Shaping a minibinder for ribosome-binding factor A

The target is ribosome-binding factor A from Hyphomicrobiales, a bacterial protein that helps the small ribosomal subunit mature.

Target sequence: MSRQHHNGGEPSQRMLRVAELVRQVMSELLARGDINDPILTSHVISVPQVRMSPDLKLATIYVMPLGGKDVKEVVQALESHKKYLRGEISQKINMKFAPEIRFRADEAFQQGARIDEILNSDKVKRDTAQPDDEADPSA

The binder has 79 residues in three helices and starts as: MESEEEKIIRKLLRKAYKILKENGLSEKDLKVFRLASRKIIRFVRKSAEKGMTEEEIEEIIEFVKLVLKNFLRTALSQQ

Predicted complex (target, then binder):
């Protein structure tokens, strides 16, 4: 007998941990470019967020293509490969009952004011630390 | 042959790499960041050959910031 245990609407630590693992795996798969699809290979795609359903049976994967163009086409292309992607996610997360996945555009999360502060760190204003802040060019 | 746009984005990606390393991102995920960085640079190189507007450059900068944000979350999960 299967039962869902869910106390209120709060995300559990398990929900958050699984969401973060799915996000990381999806980001890696898209960075490696193993999907031979002309829409997916012609776009640079970020995965800003994943949300798990409370019962851990559904992962909603939010995507943002570079430039914010062709978003519907990118989502559609990802959906057409969802069986393959679900399999890859399942193997890398090492879960026997992989969640279903769906893709959505990340339209609501375009604000990144805090990242500007990190990139413009105040340590540079101490006058002498500037020369090697861009450190290693070998990346 | 390196365009000014490519120089700007490459400098930003180098700074992001340094931030990620200093924040404890694993070597495996630093490699993933480098793969993503190469894709971004390839896109910029191709786009710069056609001529890029300042608006297009700003869109790429914002995308790099988003990528950095995502990898900072990964680094946090590794603590």
């Amino acid at each position: 007998m299967s039962r869902q245990h869910h106390n209120g609407g709060e995300p559990s630590q398990r929900m958050l941990r699984v969401a973060e693992l799915v996000r990381q795996v999806m980001s890696e798969l898209l960075a490696r470019g193993d999907i031979n699809d002309p829409i997916l290979t012609s776009h640079v795609i970020s995965v800003p967020q994943v949300r798990m359903s409370p019962d851990l049976k559904l992962a909603t994967i939010y995507v943002m293509p570079l430039g914010g163009k062709d978003v519907k086409e990118v989502v559609q292309a990802l959906e057409s490969h969802k069986k393959y992607l679900r399999g890859e996610i399942s193997q890398k997360i090492n879960m026997k009952f992989a969640p279903e996945i769906r893709f959505r555009a990340d339209e609501a999360f375009q604000q990144g004011a805090r990242i500007d502060e990190i990139l413009n760190s105040d340590k540079v204003k101490r006058d002498t630390a500037q020369p090697d802040d861009e450190a290693d060019p070998s990346a | 042959m390196e365009s000014e746009e490519e120089k700007i984005i490459r400098k930003l990606l180098r700074k992001a790499y340094k931030i990620l390393k200093e924040n404890g991102l694993s070597e495996k995920d630093l490699k993933v960041f480098r793969l993503a960085s190469r894709k971004i640079i390839r896109f910029v190189r191709k786009s710069a050959e056609k001529g890029m507007t300042e608006e297009e450059i700003e869109e790429i900068i914002e995308f790099v910031k988003l990528v950095l944000k995502n990898f900072l979350r990964t680094a946090l999960s590794q603590q």

The site spans the target's helical stretch from L16 to R32, loops around V44 to P48 and M64 to K69, and parts of its C-terminal region. Every structure and effect here is computed, and no binding has been measured. Each round alters the parent, the best design so far.

What does N70I do to the starting design? The binder's N70 hydrogen-bonds with target R23, S46 and V47. The variant is far less likely to bind, by the model, and has no reliable placement. Isoleucine cannot make side-chain hydrogen bonds, which may matter in this particular parent.

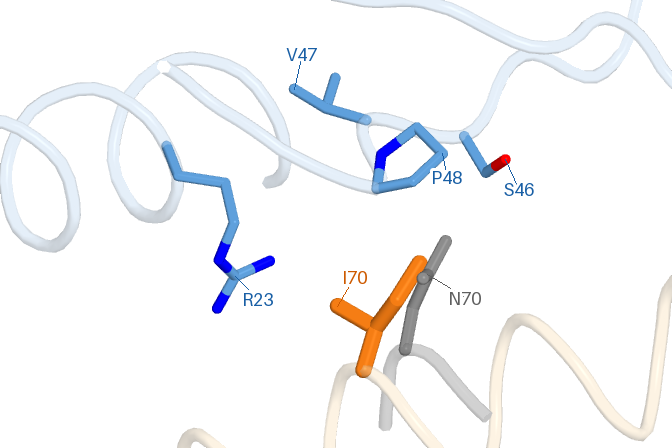
N70I beside target R23, S46, V47 and P48, with the old side chain gray, the new one orange and target residues blue. These views use one predicted model apiece and draw its polar contacts as dashes; the text counts only contacts that most of the models share.

How does I60T fare? I60, in the binder's third helix, rests against target L66. Predicted affinity increases, and this becomes the parent. The smaller, more polar threonine still meets L66, and binder K18 gains contact with target D127, though neither clearly explains the improvement.

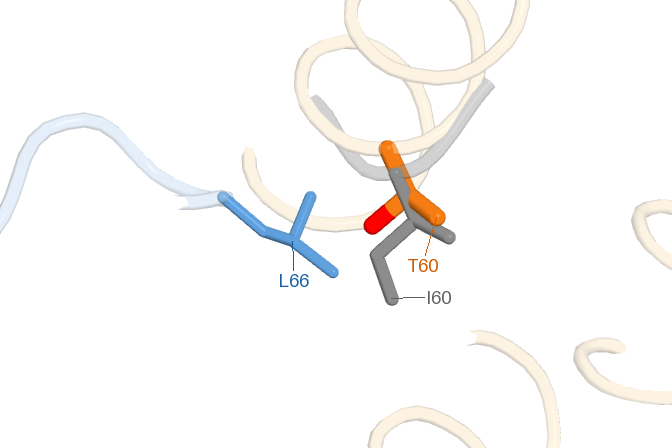
I60T next to target L66.

What about F43Q/L72N/T74F? Binder F43 lies against target V44 and L66, L72 grazes I115 and I118, and T74 hydrogen-bonds to R23 and touches Q24. The combination is predicted to be very harmful and is dropped. The model cannot place it with confidence. Two greasy side chains turn polar and a hydrogen bond gives way to a bulky ring, so any of the three could be responsible.

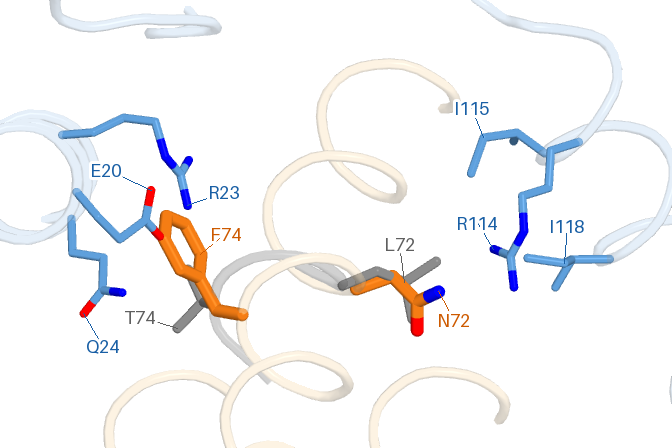
T74F and L72N overlaid on the parent's pose, with target E20, R23, Q24, I115 and I118.

What follows from R34L/L35Q/R73N? Binder R34 touches target P137, and L35 touches A31 and R32. R73 forms a salt bridge with target E20, lies along the like-charged R23 and hydrogen-bonds to the P48 backbone. Predicted affinity decreases sharply, so the parent stays. L34 meets target A135 and Q35 keeps only A31, while N73 makes no lasting contact. Losing arginine's reach and charge at 73 is a plausible cause, though it is not isolated.

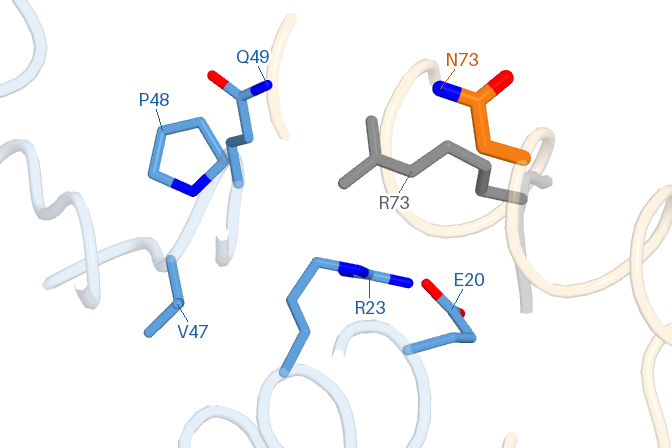
R73N near target E20, R23, P48 and Q49.

How does the design respond to F63T? The binder's F63 sits among target V44, I45, S46, P65 and L66. This substitution alone makes it far less likely to bind, by the model, and is rejected. No dependable complex emerges. Threonine is probably too small to cover the largely nonpolar patch that the ring spans between two loops.

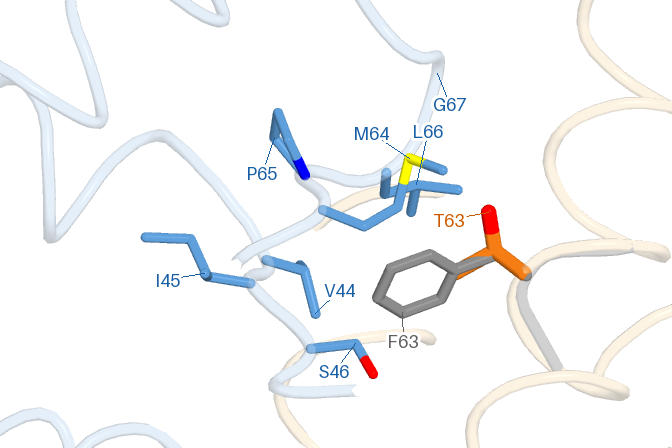
F63T overlaid on the parent's pose, with target V44, I45, S46, P65 and L66.

What comes of V32T/A36T/I40V? In the binder's second helix, V32 contacts target E28, while A36 and I40 just brush A31 and V44, respectively. The set is predicted to be harmless but no help, and the parent stands. Those contacts persist, with T36 also skimming V44, although binder K18 loses target D127. These modest changes of size and polarity seem to fit the available room.

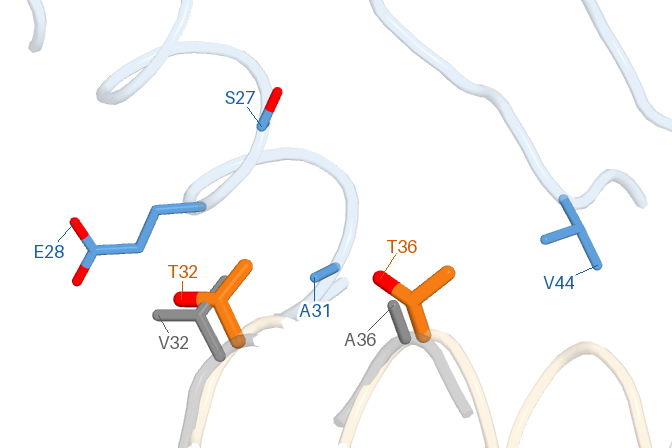
V32T and A36T with target S27, E28, A31 and V44.

And D29N/A36T/N70I? Binder D29 has no regular partner, A36 grazes target A31, and N70 hydrogen-bonds with R23 and S46. This design is predicted to bind more tightly and takes over as parent. N29 hydrogen-bonds to target Q24, T36 still grazes A31, and I70 nestles against R23 and P48. Binder T74 gains a hydrogen bond to target E20, while L12 and I19 leave target L119 and T60 leaves L66.

N70I alone was predicted to be very harmful, so its effect evidently depends on its surroundings, which now include N29, T36 and T60. Removing a negative charge near the target's acidic E28 may help, but no single substitution can take the credit.

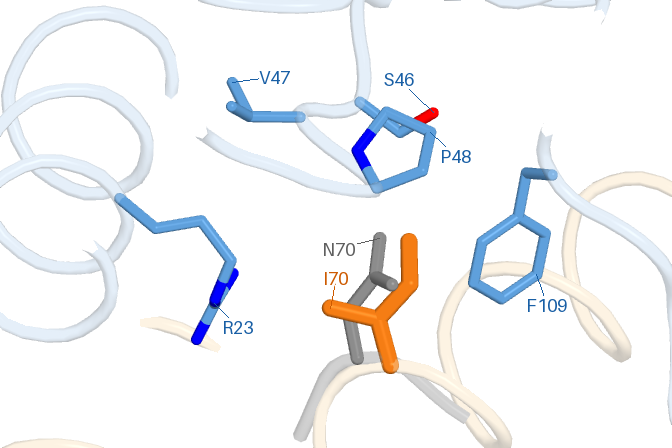
N70I with target R23, S46, V47, P48 and F109.

Where does R34Y/T36F/I41S lead? Binder R34 and I41 touch P137 and S138 in the target's tail, and T36 is in light contact with A31. Predicted affinity decreases steeply, and the variant is set aside. F36 presses against target S27, A31 and I45, but Y34 and S41 find no partner, and binder R10 and R14 lose their tail contacts. The ring may crowd the interface, or the loosened tail may be the cost.

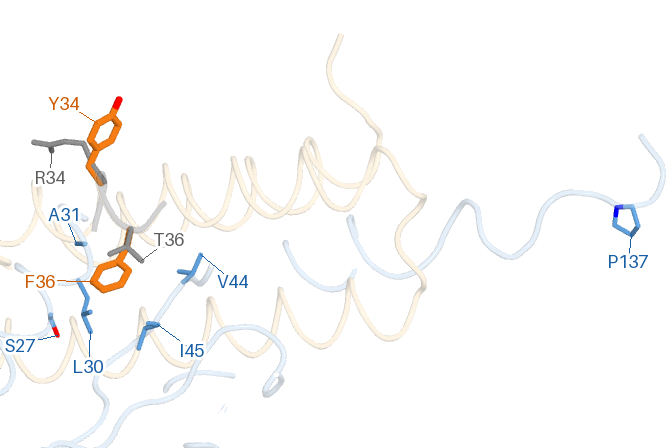
T36F and R34Y with target S27, A31, I45 and P137.

What happens with K31E/E59Q/S77M? Binder K31 sits near the like-charged target R32, E59 touches G67, and S77 has no stable contact in this parent. The trio is predicted to be helpful and is carried forward. E31 only brushes R32, Q59 stays on G67, and M77 lies against target E20, while binder I40 gains target L66. Relief of charge repulsion and methionine's longer reach could both contribute.

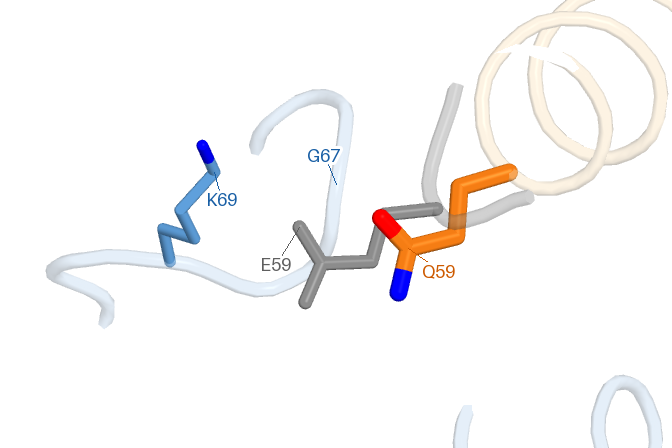
E59Q beside target G67 and K69.

What is the effect of L13I/R38E/K65R? Binder L13 skims target P137, R38 skims P137 and A139, and K65 has no consistent partner. Predicted affinity is essentially unchanged, so the parent is retained. The pose shifts: I13 and E38 make no lasting contact, while R65 touches target T128 and hydrogen-bonds to its backbone. The new contacts apparently offer no net advantage.

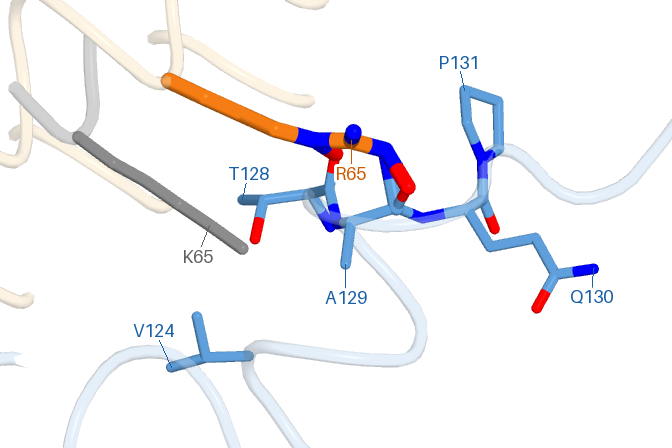
K65R near target V124, T128 and P131.

How does V32M/F63N/I70Q turn out? Binder V32 meets target S27 and E28, F63 covers V44, S46, P65 and L66, and I70 meets R23 and P48. By the model, the variant is much less likely to bind, and it is discarded. Its position on the target is uncertain. Losing the ring at 63 could suffice, given F63T, although the other substitutions may add to the damage.

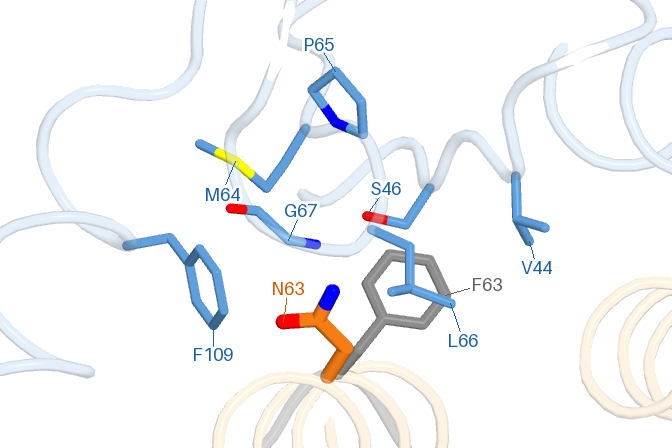
F63N overlaid on the parent's pose, with target V44, S46, P65 and L66.

What does K11M/L13F/F63S bring? Binder K11 and L13 lightly touch target P131 and P137, respectively, and F63 occupies its patch between the loops. The design is predicted to bind far more weakly and goes no further. M11 reaches target V124 and T128, and F13 has no steady partner. S63 touches target L66 and hydrogen-bonds to the G67 backbone but gives up V44, S46 and P65. That bond is probably a poor trade for the ring's broad coverage.

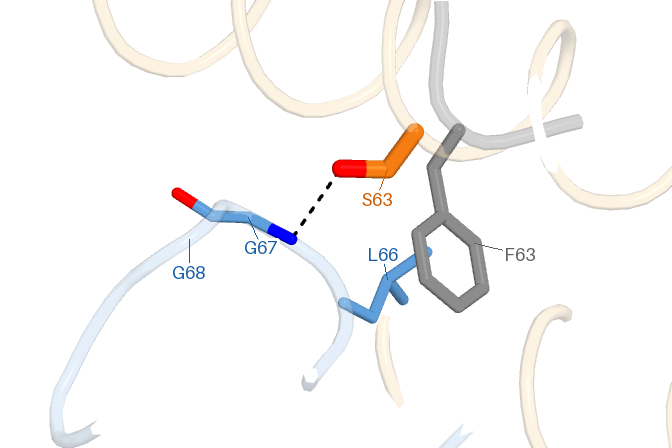
F63S with the parent overlaid on the new pose, beside target L66, G67 and G68.

What about R34G/Q59V/T74R? Binder R34 grazes target P137, Q59 touches G67, and T74 hydrogen-bonds to E20 and R23 while touching Q24. A large decrease in predicted affinity leaves the parent in place. G34 contacts nothing and V59 keeps G67. R74 forms a salt bridge with E20 and a hydrogen bond to Q24, but its neighbour R73 loses its bond to the target's P48 backbone. The long arginine may displace that neighbour, and glycine may also weaken the second helix.

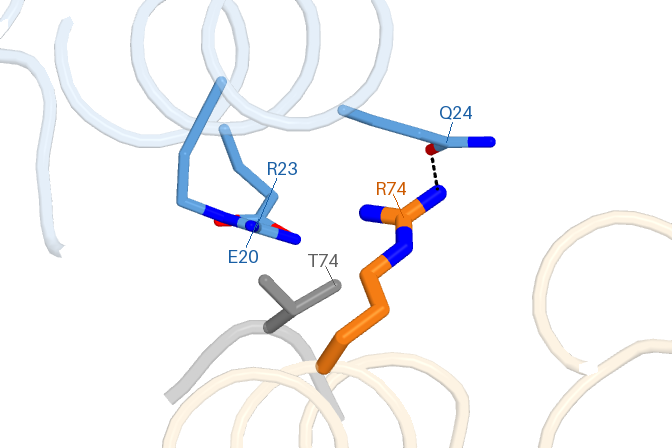
T74R with target E20, R23 and Q24.

How does E58N/L66Y/I70L compare? Binder E58 has no regular contact, the binder's L66 lies against target M64 and F109, and I70 against R23 and P48. These substitutions are predicted to be strongly harmful together and are not kept. N58 remains unengaged, Y66 meets P48 and M64 but not F109, and L70 keeps P48 with a backbone hydrogen bond to R23. Binder N29, I40 and Q59 all lose contacts, suggesting that the altered shapes at 66 and 70 unsettle the wider fit.

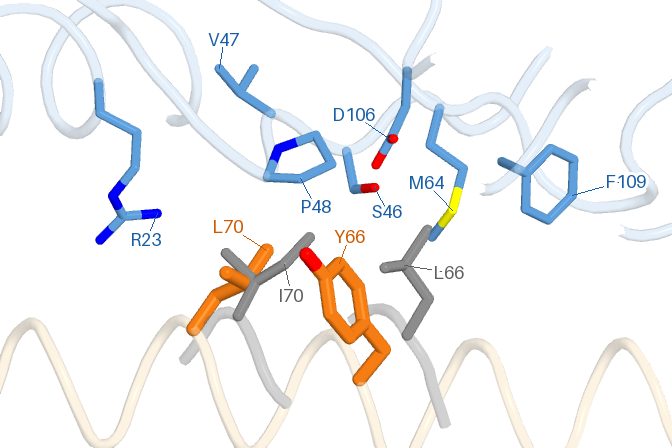
L66Y and I70L with target R23, P48, M64 and F109.

What does L35E do? The binder's L35 leans on target A31 and R32. Predicted affinity decreases, so leucine stays. E35 still touches A31 and forms a salt bridge with R32. An exposed charge pair probably repays less than leucine's nonpolar contact with alanine and the arginine's carbon chain.

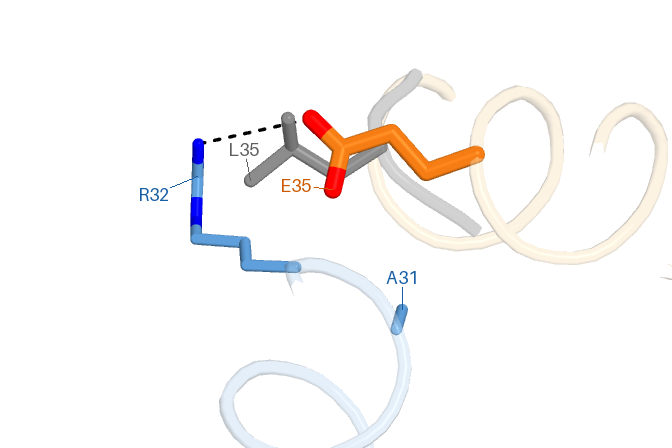
L35E beside target A31 and R32.

And R14L? R14, in the binder's first helix, touches target D136 and forms a salt bridge with it. The variant is about as likely to bind as the parent, by the model, and does not replace it. L14 meets target P137 instead. The tail may be flexible enough to accommodate either side chain.

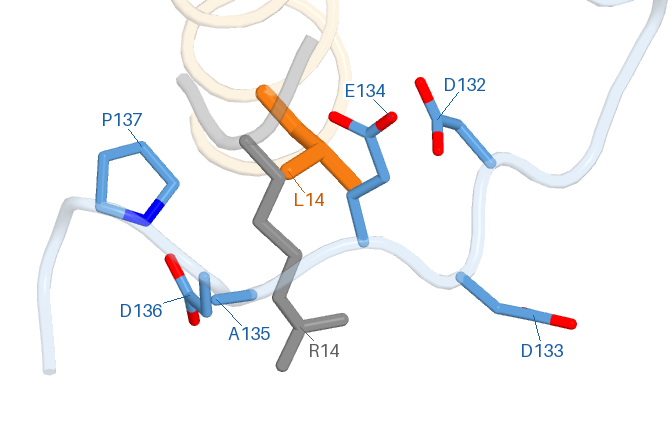
R14L alongside target D132 to P137.

What comes of E49A/E58Q/E62Q? None of these binder glutamates has a steady partner on the target. Predicted affinity hardly moves, and the parent remains. A49 and Q58 stay unengaged, Q62 brushes target F109, and binder R38 gains a hydrogen bond to the target's A139 backbone. These three charges seem to matter little to the interface.

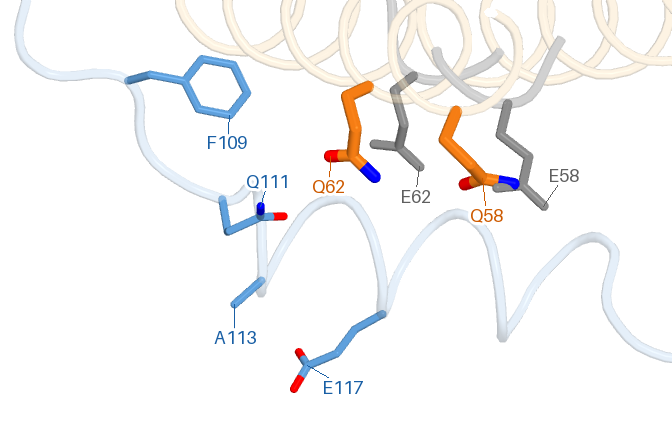
E62Q and E58Q with target F109, Q111, A113 and E117.

How does Q59I fare? The binder's Q59 rests against target G67. The substitution is predicted to be harmless, without a gain that would change the parent. I59 keeps that contact, and binder K69 picks up target Q111. Glycine offers no side chain to complement, which may explain the indifference.

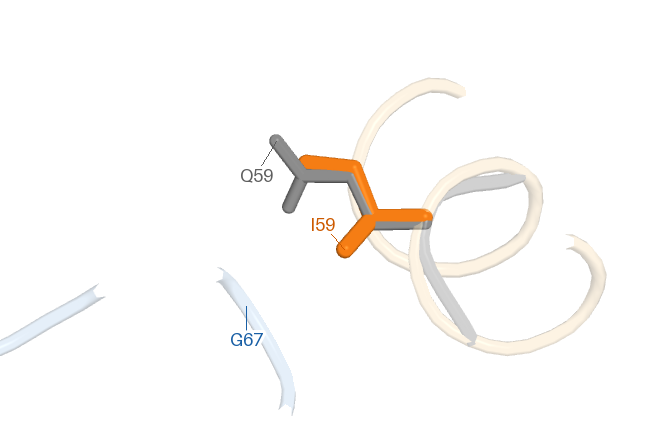
Q59I with the parent overlaid on the new pose, beside target G67.

The best design overall carries D29N/K31E/A36T/E59Q/I60T/N70I/S77M. It is predicted to bind far more tightly than the start, with a confidently modelled interface.

Final sequence: MESEEEKIIRKLLRKAYKILKENGLSEKNLEVFRLTSRKIIRFVRKSAEKGMTEEEIEQTIEFVKLVLKIFLRTALMQQ

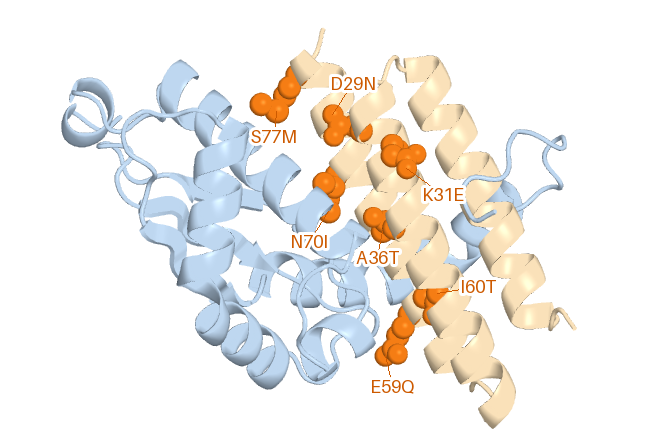
The final complex, with the target pale blue, the binder pale orange and side chains that differ from the start as orange spheres.

So what does this target want from a binder? The predictions most clearly favor a large nonpolar ring at binder position 63, covering target V44, S46, P65 and L66, and leucine over glutamate at 35, against target A31 and R32. Evidence from combined substitutions also supports keeping binder F43 against target L66, binder L66 against M64 and F109, a long R73 reaching the target's P48 backbone, and a small hydrogen-bonding T74 beside E20 and R23.

The favored combinations add a neutral N29 by target Q24, E31 near R32 and M77 against E20. Threonine is favored over isoleucine at binder position 60, while isoleucine at 70 is favored only in the company of other changes. Binder positions 14 and 59 look tolerant. The predictions argue against small polar residues at 63 and, less certainly, against bulky ones at 36 and 74 or trading nonpolar coverage for a new hydrogen bond or salt bridge.